The target is a CRM domain-containing protein from Staphylococcus.

Target sequence: MLTGKQNRYLRSLAHNIDPIFQIGKAGINDNMIAQIDDTLENRELIKIHVLQNNFDDKNELASTLSDATKSEVVQVIGSMIVIYRESVDNKEITLP

Starting minibinder sequence: DNELLKKLEELKKKTNELIKEIEKKLEKLGLTEEIKDPEKAAKKVKEEEGEEIEEDEEEIAEKIGDYLDLIDELEYVKEVLEDLIAKVKAAQ

The predicted pose of the binder on its target:
Amino acid sequence: MLTGKQNRYLRSLAHNIDPIFQIGKAGINDNMIAQIDDTLENRELIKIHVLQNNFDDKNELASTLSDATKSEVVQVIGSMIVIYRESVDNKEITLP
Amino acid sequence: DNELLKKLEELKKKTNELIKEIEKKLEKLGLTEEIKDPEKAAKKVKEEEGEEIEEDEEEIAEKIGDYLDLIDELEYVKEVLEDLIAKVKAAQ
Repeated sequence: MLTGKQNRYLRSLAHNIDPIFQIGKAGINDNMIAQIDDTLENRELIKIHVLQNNFDDKNELASTLSDATKSEVVQVIGSMIVIYRESVDNKEITLP
Repeated sequence: DNELLKKLEELKKKTNELIKEIEKKLEKLGLTEEIKDPEKAAKKVKEEEGEEIEEDEEEIAEKIGDYLDLIDELEYVKEVLEDLIAKVKAAQ
């Protein structure tokens, strides 16, 4: 679980990244989860855009992704979900 | 219809201006392309301007977090405005 300082640091880093995944009308599927899992190992911190045609609760979507990929939810704000997972082989982010 | 679109575009422009103003405030608090950790930014600013600043390092770091959240909220406002503009154009 992230501390307040760690979360604040990750939110600052996320400010400068673009979303690389989109969740549309079809929602979350196994292929998307597998792609997110691989990307977390390479980048550790990613941003996901929930498109306007998805009406699901964004906090529930974030929980689903967090549970499926064993990642931490950094932020759910507006149309964006930010998640973090420390990489095993490609650690780049040092949490305060 | 045209007047509504003009007002929506004006709101979007003002929202962008607010984001830029907040970004300037973040730079003054030490958050830059080179210093992205709010704790490090706050420490540096306090070391450089400490006698002039009443806030301690933790208060400055929290303020940085608040401004980042505000930018994220304003980015969402822009997204909503873009959706509304598209809907108004489609209704014409």

Every structure and outcome here is computed, and none comes from measurement.

## Variant 1: Asp72Ile

Is it true, as my colleague thinks, that the binder's Asp72Ile variant binds more poorly than the starting design?

Prediction: No, binding is comparable. Asp72, in the binder's third helix, hydrogen-bonds to target Gln75 and rests against target Ile77. Isoleucine keeps only the Ile77 contact, where a better hydrophobic match may offset the lost bond. The starting design remains the current lead.

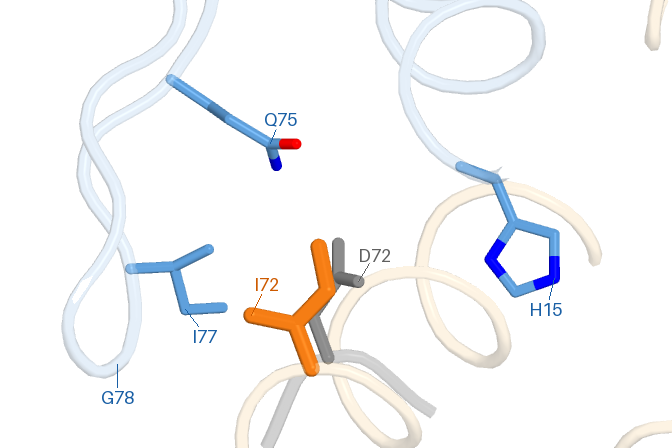
Asp72Ile near target His15, Gln75, Ile77 and Gly78, with the old side chain gray, the new one orange and target residues blue. The close-ups each come from a single predicted structure, whose polar contacts are dashed; a bond that most other predictions lack is treated as absent in the text.

## Variant 2: Glu73Asp

Can you tell me whether Glu73Asp improves or worsens binding?

Prediction: It worsens it. Binder Glu73, also in helix 3, lies against target Ile77. Aspartate keeps the charge but is one carbon shorter, so reach may matter here. That is only an inference, since the variant cannot be placed reliably on the target.

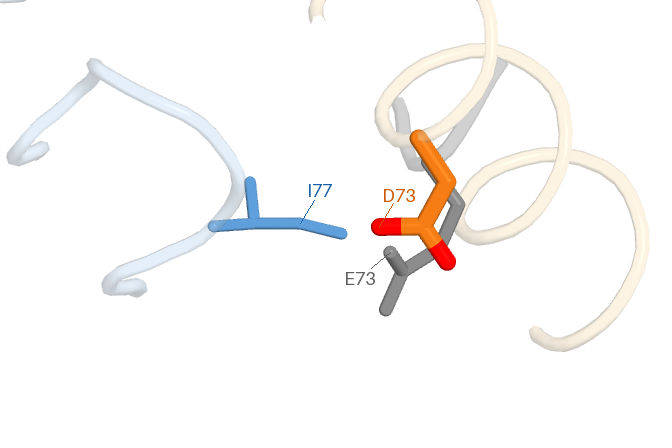
Glu73Asp beside target Ile77.

## Variant 3: Ile71Lys

What is the expected binding outcome of Ile71Lys?

Prediction: Probably diminished binding. Ile71 in binder helix 3 leans on target His15. No dependable arrangement emerges with lysine, whose flexible, charged side chain may be a poor substitute for a compact hydrophobic one beside the histidine ring.

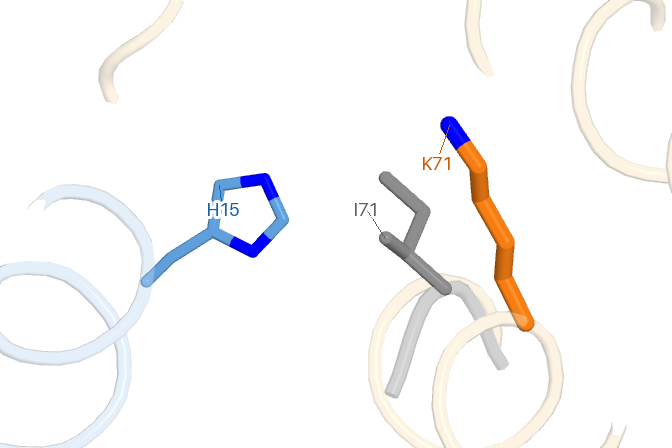
Ile71Lys beside target His15.

## Variant 4: Gly65Val

Is Gly65Val an improvement over the current lead?

Prediction: Yes, an improvement. Gly65 in binder helix 3 only grazes target Arg8 and Arg11, whereas valine settles against both. Filling that space appears to outweigh the loss of three binder interactions: Lys36's backbone hydrogen bond with target Ser12, Pro38's contact with target Arg8 and Glu39's with target Lys5. Val65 is carried forward.

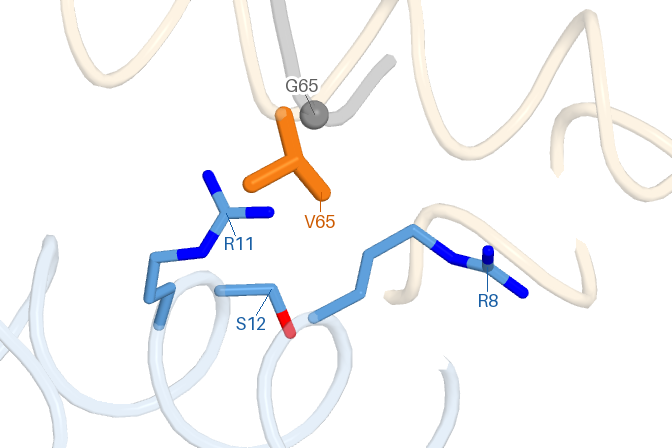
Gly65Val with target Arg8, Arg11 and Ser12.

## Variant 5: Ala61Asp/Glu62Tyr

If Ala61Asp/Glu62Tyr went into the binder, would the complex be more or less stable?

Prediction: Much less stable. In binder helix 3, Ala61 just brushes target Arg8, while Glu62 forms salt bridges with target Arg8 and Arg11. The variant's placement is uncertain. Losing those bridges or crowding Arg8 could be responsible, but the two mutations cannot be judged separately.

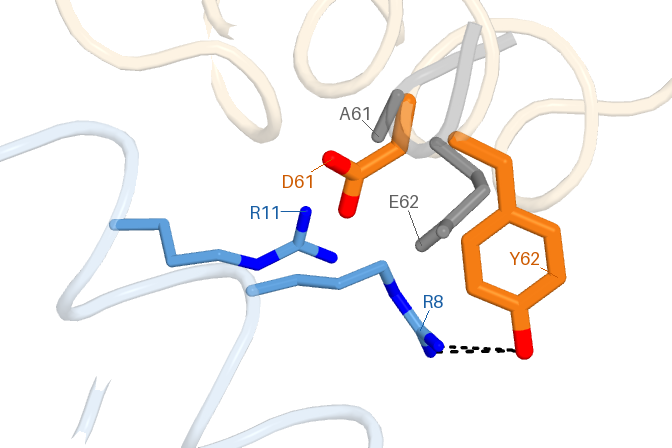
Ala61Asp/Glu62Tyr with target Arg8 and Arg11.

## Variant 6: Pro38Asn/Glu39Arg

My colleague thinks Pro38Asn/Glu39Arg binds more poorly than the current lead. Do you agree?

Prediction: Yes, it binds more poorly. In binder helix 2, Pro38 touches target Ser12 and Glu39 pairs with target Arg8. The variant has no trustworthy modelled complex. Arginine may repel the target's basic helix, and removing proline may loosen the binder's local shape.

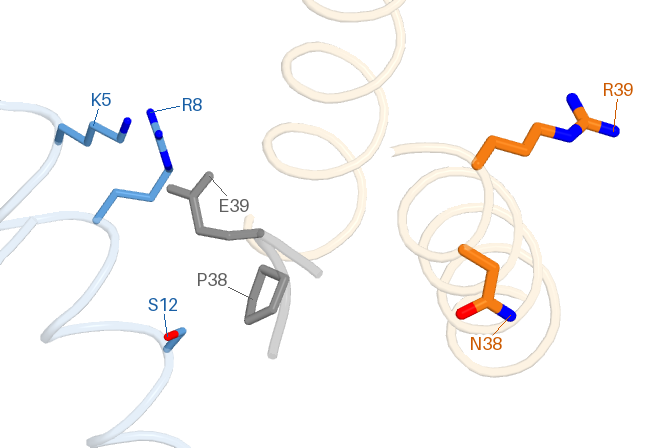
Pro38Asn/Glu39Arg laid onto the earlier design's pose, with target Lys5, Arg8 and Ser12.

## Variant 7: Leu31Tyr

Does Leu31Tyr improve or worsen binding?

Prediction: It improves it. Leu31, in a binder loop, makes no lasting contact with the target. Tyrosine hydrogen-bonds to target Asn16, so its greater length and polar tip probably bring this position into the interface. Tyr31 joins Val65 in the current lead.

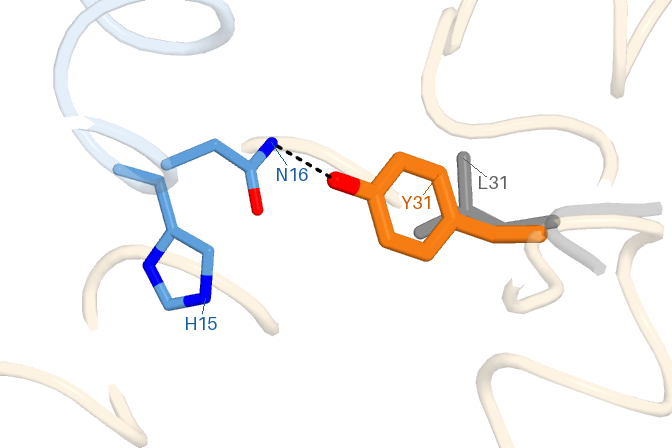
Leu31Tyr with target His15 and Asn16.

## Variant 8: Leu68Ala/Asp69Ser

What binding outcome should I expect from Leu68Ala/Asp69Ser?

Prediction: Probably greatly diminished binding. In binder helix 3, Leu68 sits against target His15. Its neighbor Asp69 forms a salt bridge with target Arg11, hydrogen-bonds to target Gln75 and touches target Ile77. The variant finds no convincing position, plausibly because it gives up both hydrophobic bulk and a central charge.

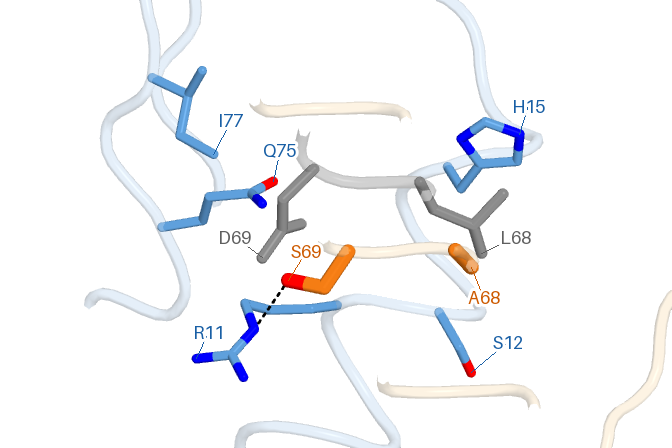
Leu68Ala/Asp69Ser with target Arg11, Ser12, His15, Gln75 and Ile77.

## Variant 9: Glu58Tyr/Glu62Asp

Does Glu58Tyr/Glu62Asp improve on the current lead?

Prediction: No, it is a step backward. Both glutamates, in binder helix 3, form salt bridges with target Arg8. Asp62 preserves its bridge and packing, while Tyr58 makes a backbone hydrogen bond with Arg8 instead. The lost charge pair is a plausible cause, though shortening residue 62 may contribute.

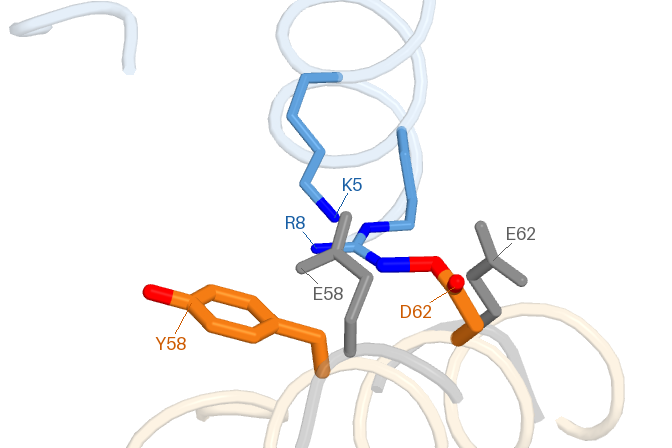
Glu58Tyr/Glu62Asp with target Lys5 and Arg8.

## Variant 10: Glu58Tyr/Glu62Asp/Asp69Asn

Would Glu58Tyr/Glu62Asp/Asp69Asn make the complex more or less stable?

Prediction: Much less stable. Binder Tyr58 and Asp62 behave as in variant 9, so the deeper drop points to Asp69Asn. Asparagine keeps the hydrogen bond to target Gln75 and the contact with target Ile77, but loses the salt bridge with target Arg11. Because the shape hardly changes, the charge itself seems to matter.

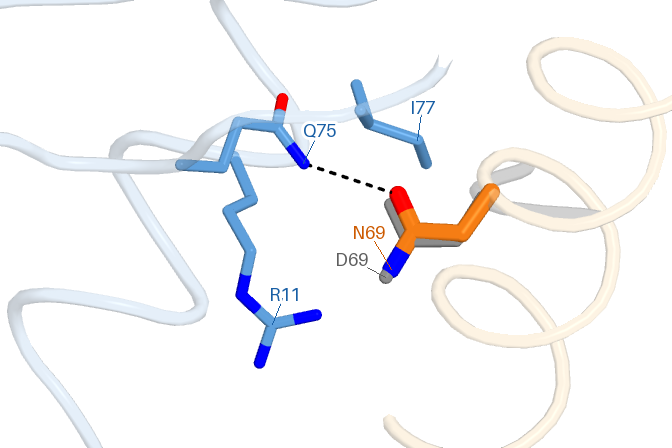
Asp69Asn with target Arg11, Gln75 and Ile77.

## Variant 11: Lys36Thr

Is my colleague correct that Lys36Thr binds more poorly than the current lead?

Prediction: Yes, binding is weaker. At this binder loop position, lysine and threonine alike only skim target Asn16, so the contacts do not explain the result.

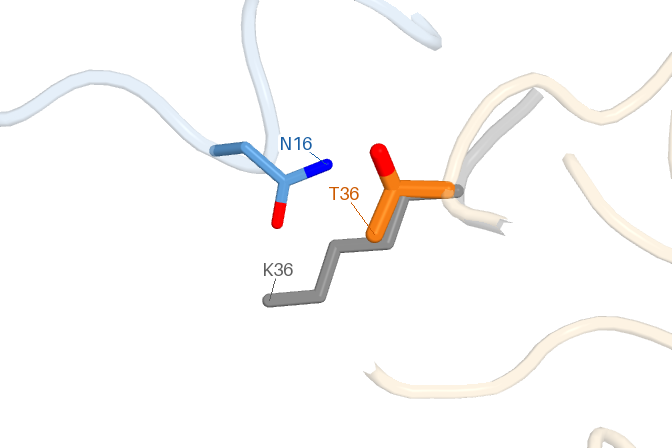
Lys36Thr beside target Asn16.

## Variant 12: Tyr31Ser/Glu58Thr/Asp69Gln

Can you tell me whether Tyr31Ser/Glu58Thr/Asp69Gln helps or harms binding?

Prediction: It harms it severely. The binder gives up the tyrosine that bonds to target Asn16 and the acids that pair with target Arg8 and Arg11. The new contacts are unclear, but serine has less reach, and neither threonine nor glutamine can form a salt bridge. All three mutations may contribute.

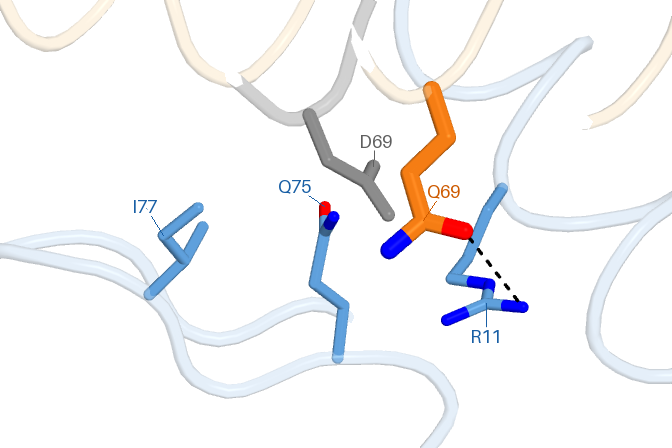
Asp69Gln with target Arg11, Gln75 and Ile77.

## Variant 13: Tyr31Asn/Val65Asp/Asp69Val

What is the expected outcome of Tyr31Asn/Val65Asp/Asp69Val?

Prediction: Probably diminished binding. Binder Asn31 loses the bond to target Asn16 and scarcely reaches target Ser12. Val69 keeps contact with target Ile77 but drops the links to target Arg11 and Gln75.

Binder Asp65, still against target Arg8, takes over the Arg11 salt bridge, which may cushion the loss. So may new loop contacts, from binder Lys36 to target Ser12 and Asn16 and from binder Asp37 to target Tyr9.

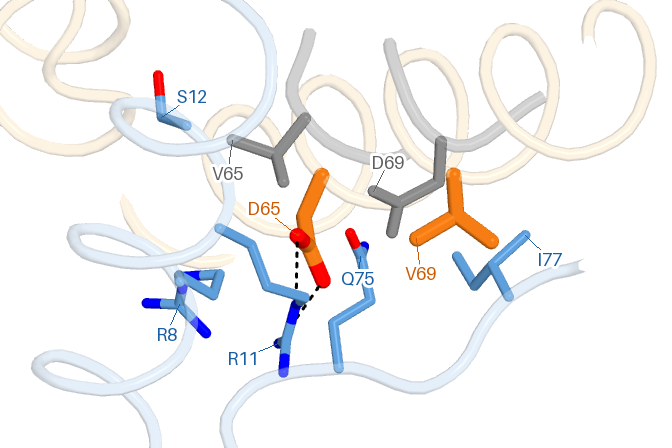
Val65Asp/Asp69Val with target Arg8, Arg11, Ser12, Gln75 and Ile77.

## Variant 14: Leu68Tyr/Asp72Thr/Glu79Asp

Is Leu68Tyr/Asp72Thr/Glu79Asp an improvement over the current lead?

Prediction: No, it is a large step backward. Glu79 in binder helix 3 hydrogen-bonds to target His49, Gln52 and Ser79, whereas the shorter aspartate merely grazes Gln52. Thr72 stays against target Ile77 but loses the bond Asp72 makes to target His15 in the current lead. Tyr68 keeps touching His15 and adds a hydrogen bond to it.

Elsewhere, binder Glu73 gains a bond to the backbone of target Gly78, while binder Tyr31 and Ile71 let go of target Asn16 and His15, respectively. The lost Glu79 network is a likely cause, but it is not tested alone.

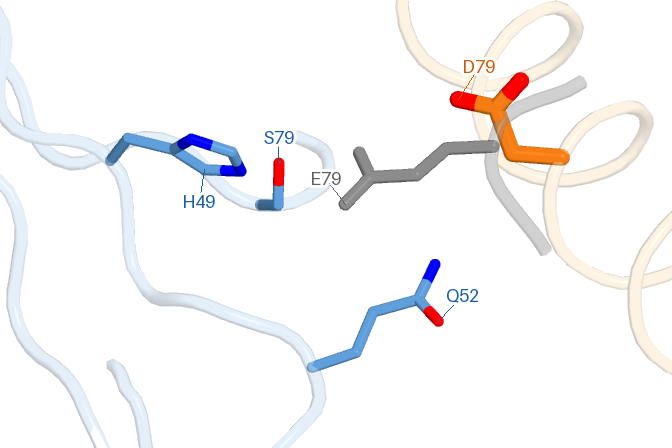
Glu79Asp with target His49, Gln52 and Ser79.

## Variant 15: Glu58Arg/Val80Ala

With Glu58Arg/Val80Ala in the binder, would the complex be more or less stable?

Prediction: Much less stable. In binder helix 3, Glu58 pairs with target Arg8, while Val80 hardly meets target Gln52. No reliable binding geometry emerges. Reversing a charge beside Arg8 probably creates repulsion, although a cost from the smaller Ala80 cannot be excluded.

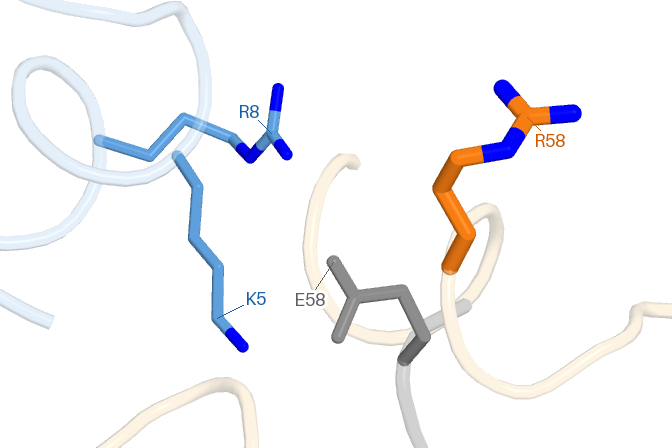
Glu58Arg with target Lys5 and Arg8.

## Variant 16: Pro38Val/Glu39Asp/Val65Gly

My colleague expects Pro38Val/Glu39Asp/Val65Gly to bind more poorly than the current lead. Is that so?

Prediction: Yes, far more poorly. Binder Val38 still touches target Ser12 and Asp39 still pairs with target Arg8, but Gly65 loses valine's packing against target Arg8 and Arg11. This fits the benefit of valine in variant 4, though the helix 2 mutations may add to the damage.

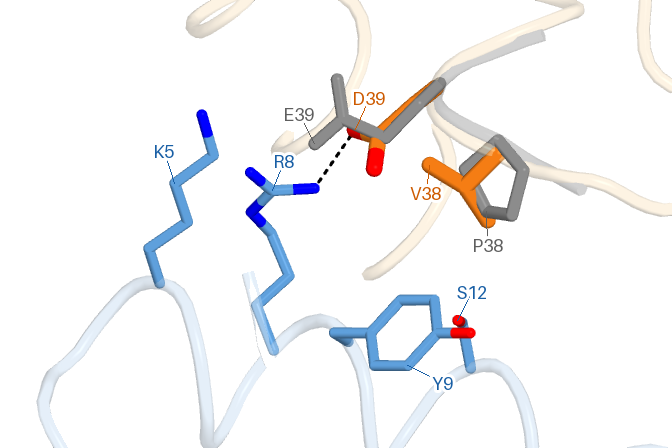
Pro38Val/Glu39Asp with target Lys5, Arg8, Tyr9 and Ser12.

## Variant 17: Glu39Asp/Asp83Asn

Does Glu39Asp/Asp83Asn improve or worsen binding?

Prediction: It improves it. Binder Asp39 retains the salt bridge with target Arg8. In binder helix 3, Asp83 has no persistent target partner, but Asn83 touches and hydrogen-bonds to target Gln52. An amide can both donate and accept hydrogen bonds, which may suit glutamine, though neither mutation is tested alone. Both enter the current lead.

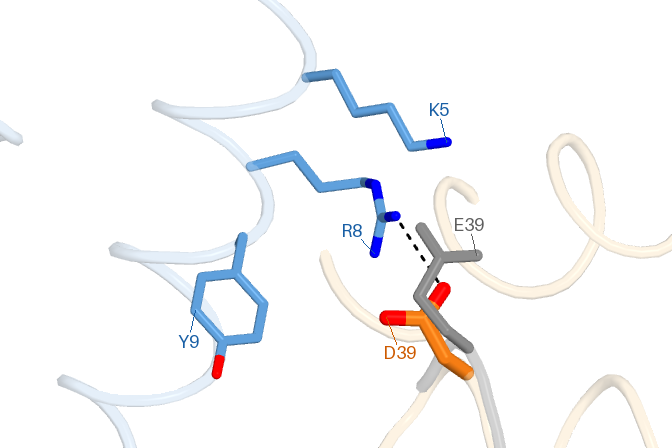
Glu39Asp with target Lys5, Arg8 and Tyr9.

## Variant 18: Pro38Thr/Glu58Tyr/Tyr76Asn

What should I expect from Pro38Thr/Glu58Tyr/Tyr76Asn?

Prediction: Probably much weaker binding. In the current lead, Pro38 touches target Ser12, Glu58 pairs with target Lys5 and Arg8, and Tyr76 in helix 3 covers the target loop at Gly78 and Ser79. Where the variant sits is unresolved. Losing a rigid residue, a charge and a broad aromatic surface together may undermine several parts of the interface.

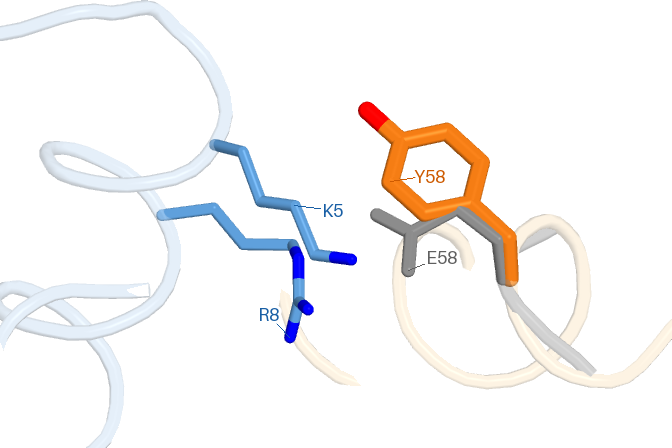
Glu58Tyr laid onto the earlier design's pose, with target Lys5 and Arg8.

## Variant 19: Glu23Tyr/Lys36Ile/Asp72Ile

Is Glu23Tyr/Lys36Ile/Asp72Ile an improvement over the current lead?

Prediction: Yes, an improvement. Glu23 in binder helix 1 has no stable target contact, whereas Tyr23 hydrogen-bonds to target His15. Ile72 gives up aspartate's bond to that histidine and stays against target Ile77. In the loop, Ile36 trades a glancing contact with target Asn16 for a backbone hydrogen bond with target Ser12.

Binder Tyr31 also switches its bond from Asn16 to Ser12, and binder Asp37 and Pro38 gain contacts with target Tyr9 and Arg8, respectively. Arg8 loses its salt bridge with binder Glu58 and its packing with binder Glu62. Asp72Ile is neutral in the starting design, which suggests that the gain comes from the other mutations or the combination. All three are kept.

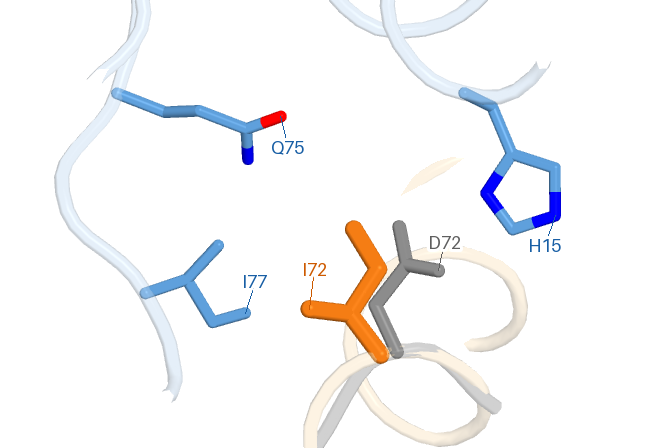
Asp72Ile with target His15, Gln75 and Ile77.

## What does this target want from a binder?

Variant 19 is the best design overall and is predicted to bind far better than the start. It carries Glu23Tyr/Leu31Tyr/Lys36Ile/Glu39Asp/Gly65Val/Asp72Ile/Asp83Asn.

Final sequence: DNELLKKLEELKKKTNELIKEIYKKLEKLGYTEEIIDPDKAAKKVKEEEGEEIEEDEEEIAEKIVDYLDLIIELEYVKEVLENLIAKVKAAQ

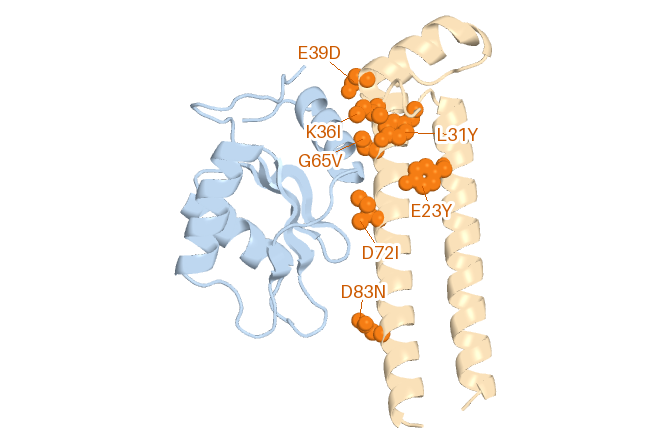
The final complex, with the target pale blue, the binder pale orange and side chains that differ from the start as orange spheres.

The predictions favor acidic binder residues facing the target's basic helix. The clearest case is Asp69 against target Arg11, joined by acids at 39 and 62 against target Arg8. They also favor keeping Glu58: every variant replacing it does worse, though always with other mutations, and its Arg8 bridge is absent from the final complex.

For packing, they favor binder Val65 against the target's arginines, Pro38 against target Ser12, Leu68 and Ile71 around target His15, and Tyr76 over target Gly78 and Ser79. Beside target Ile77, binder position 72 accepts aspartate or isoleucine, while 73 prefers glutamate to aspartate.

At the edges, they favor hydrogen-bonding side chains with enough reach: binder Tyr23 and Tyr31 toward the target helix, Glu79 toward target His49, Gln52 and Ser79, and Asn83 toward target Gln52.

They disfavor neutralizing binder Asp69, or placing glycine at 65, lysine at 71 or threonine at 36. On the less direct evidence of combined mutations, they also disfavor shortening Glu79 and putting positive charges opposite target Arg8.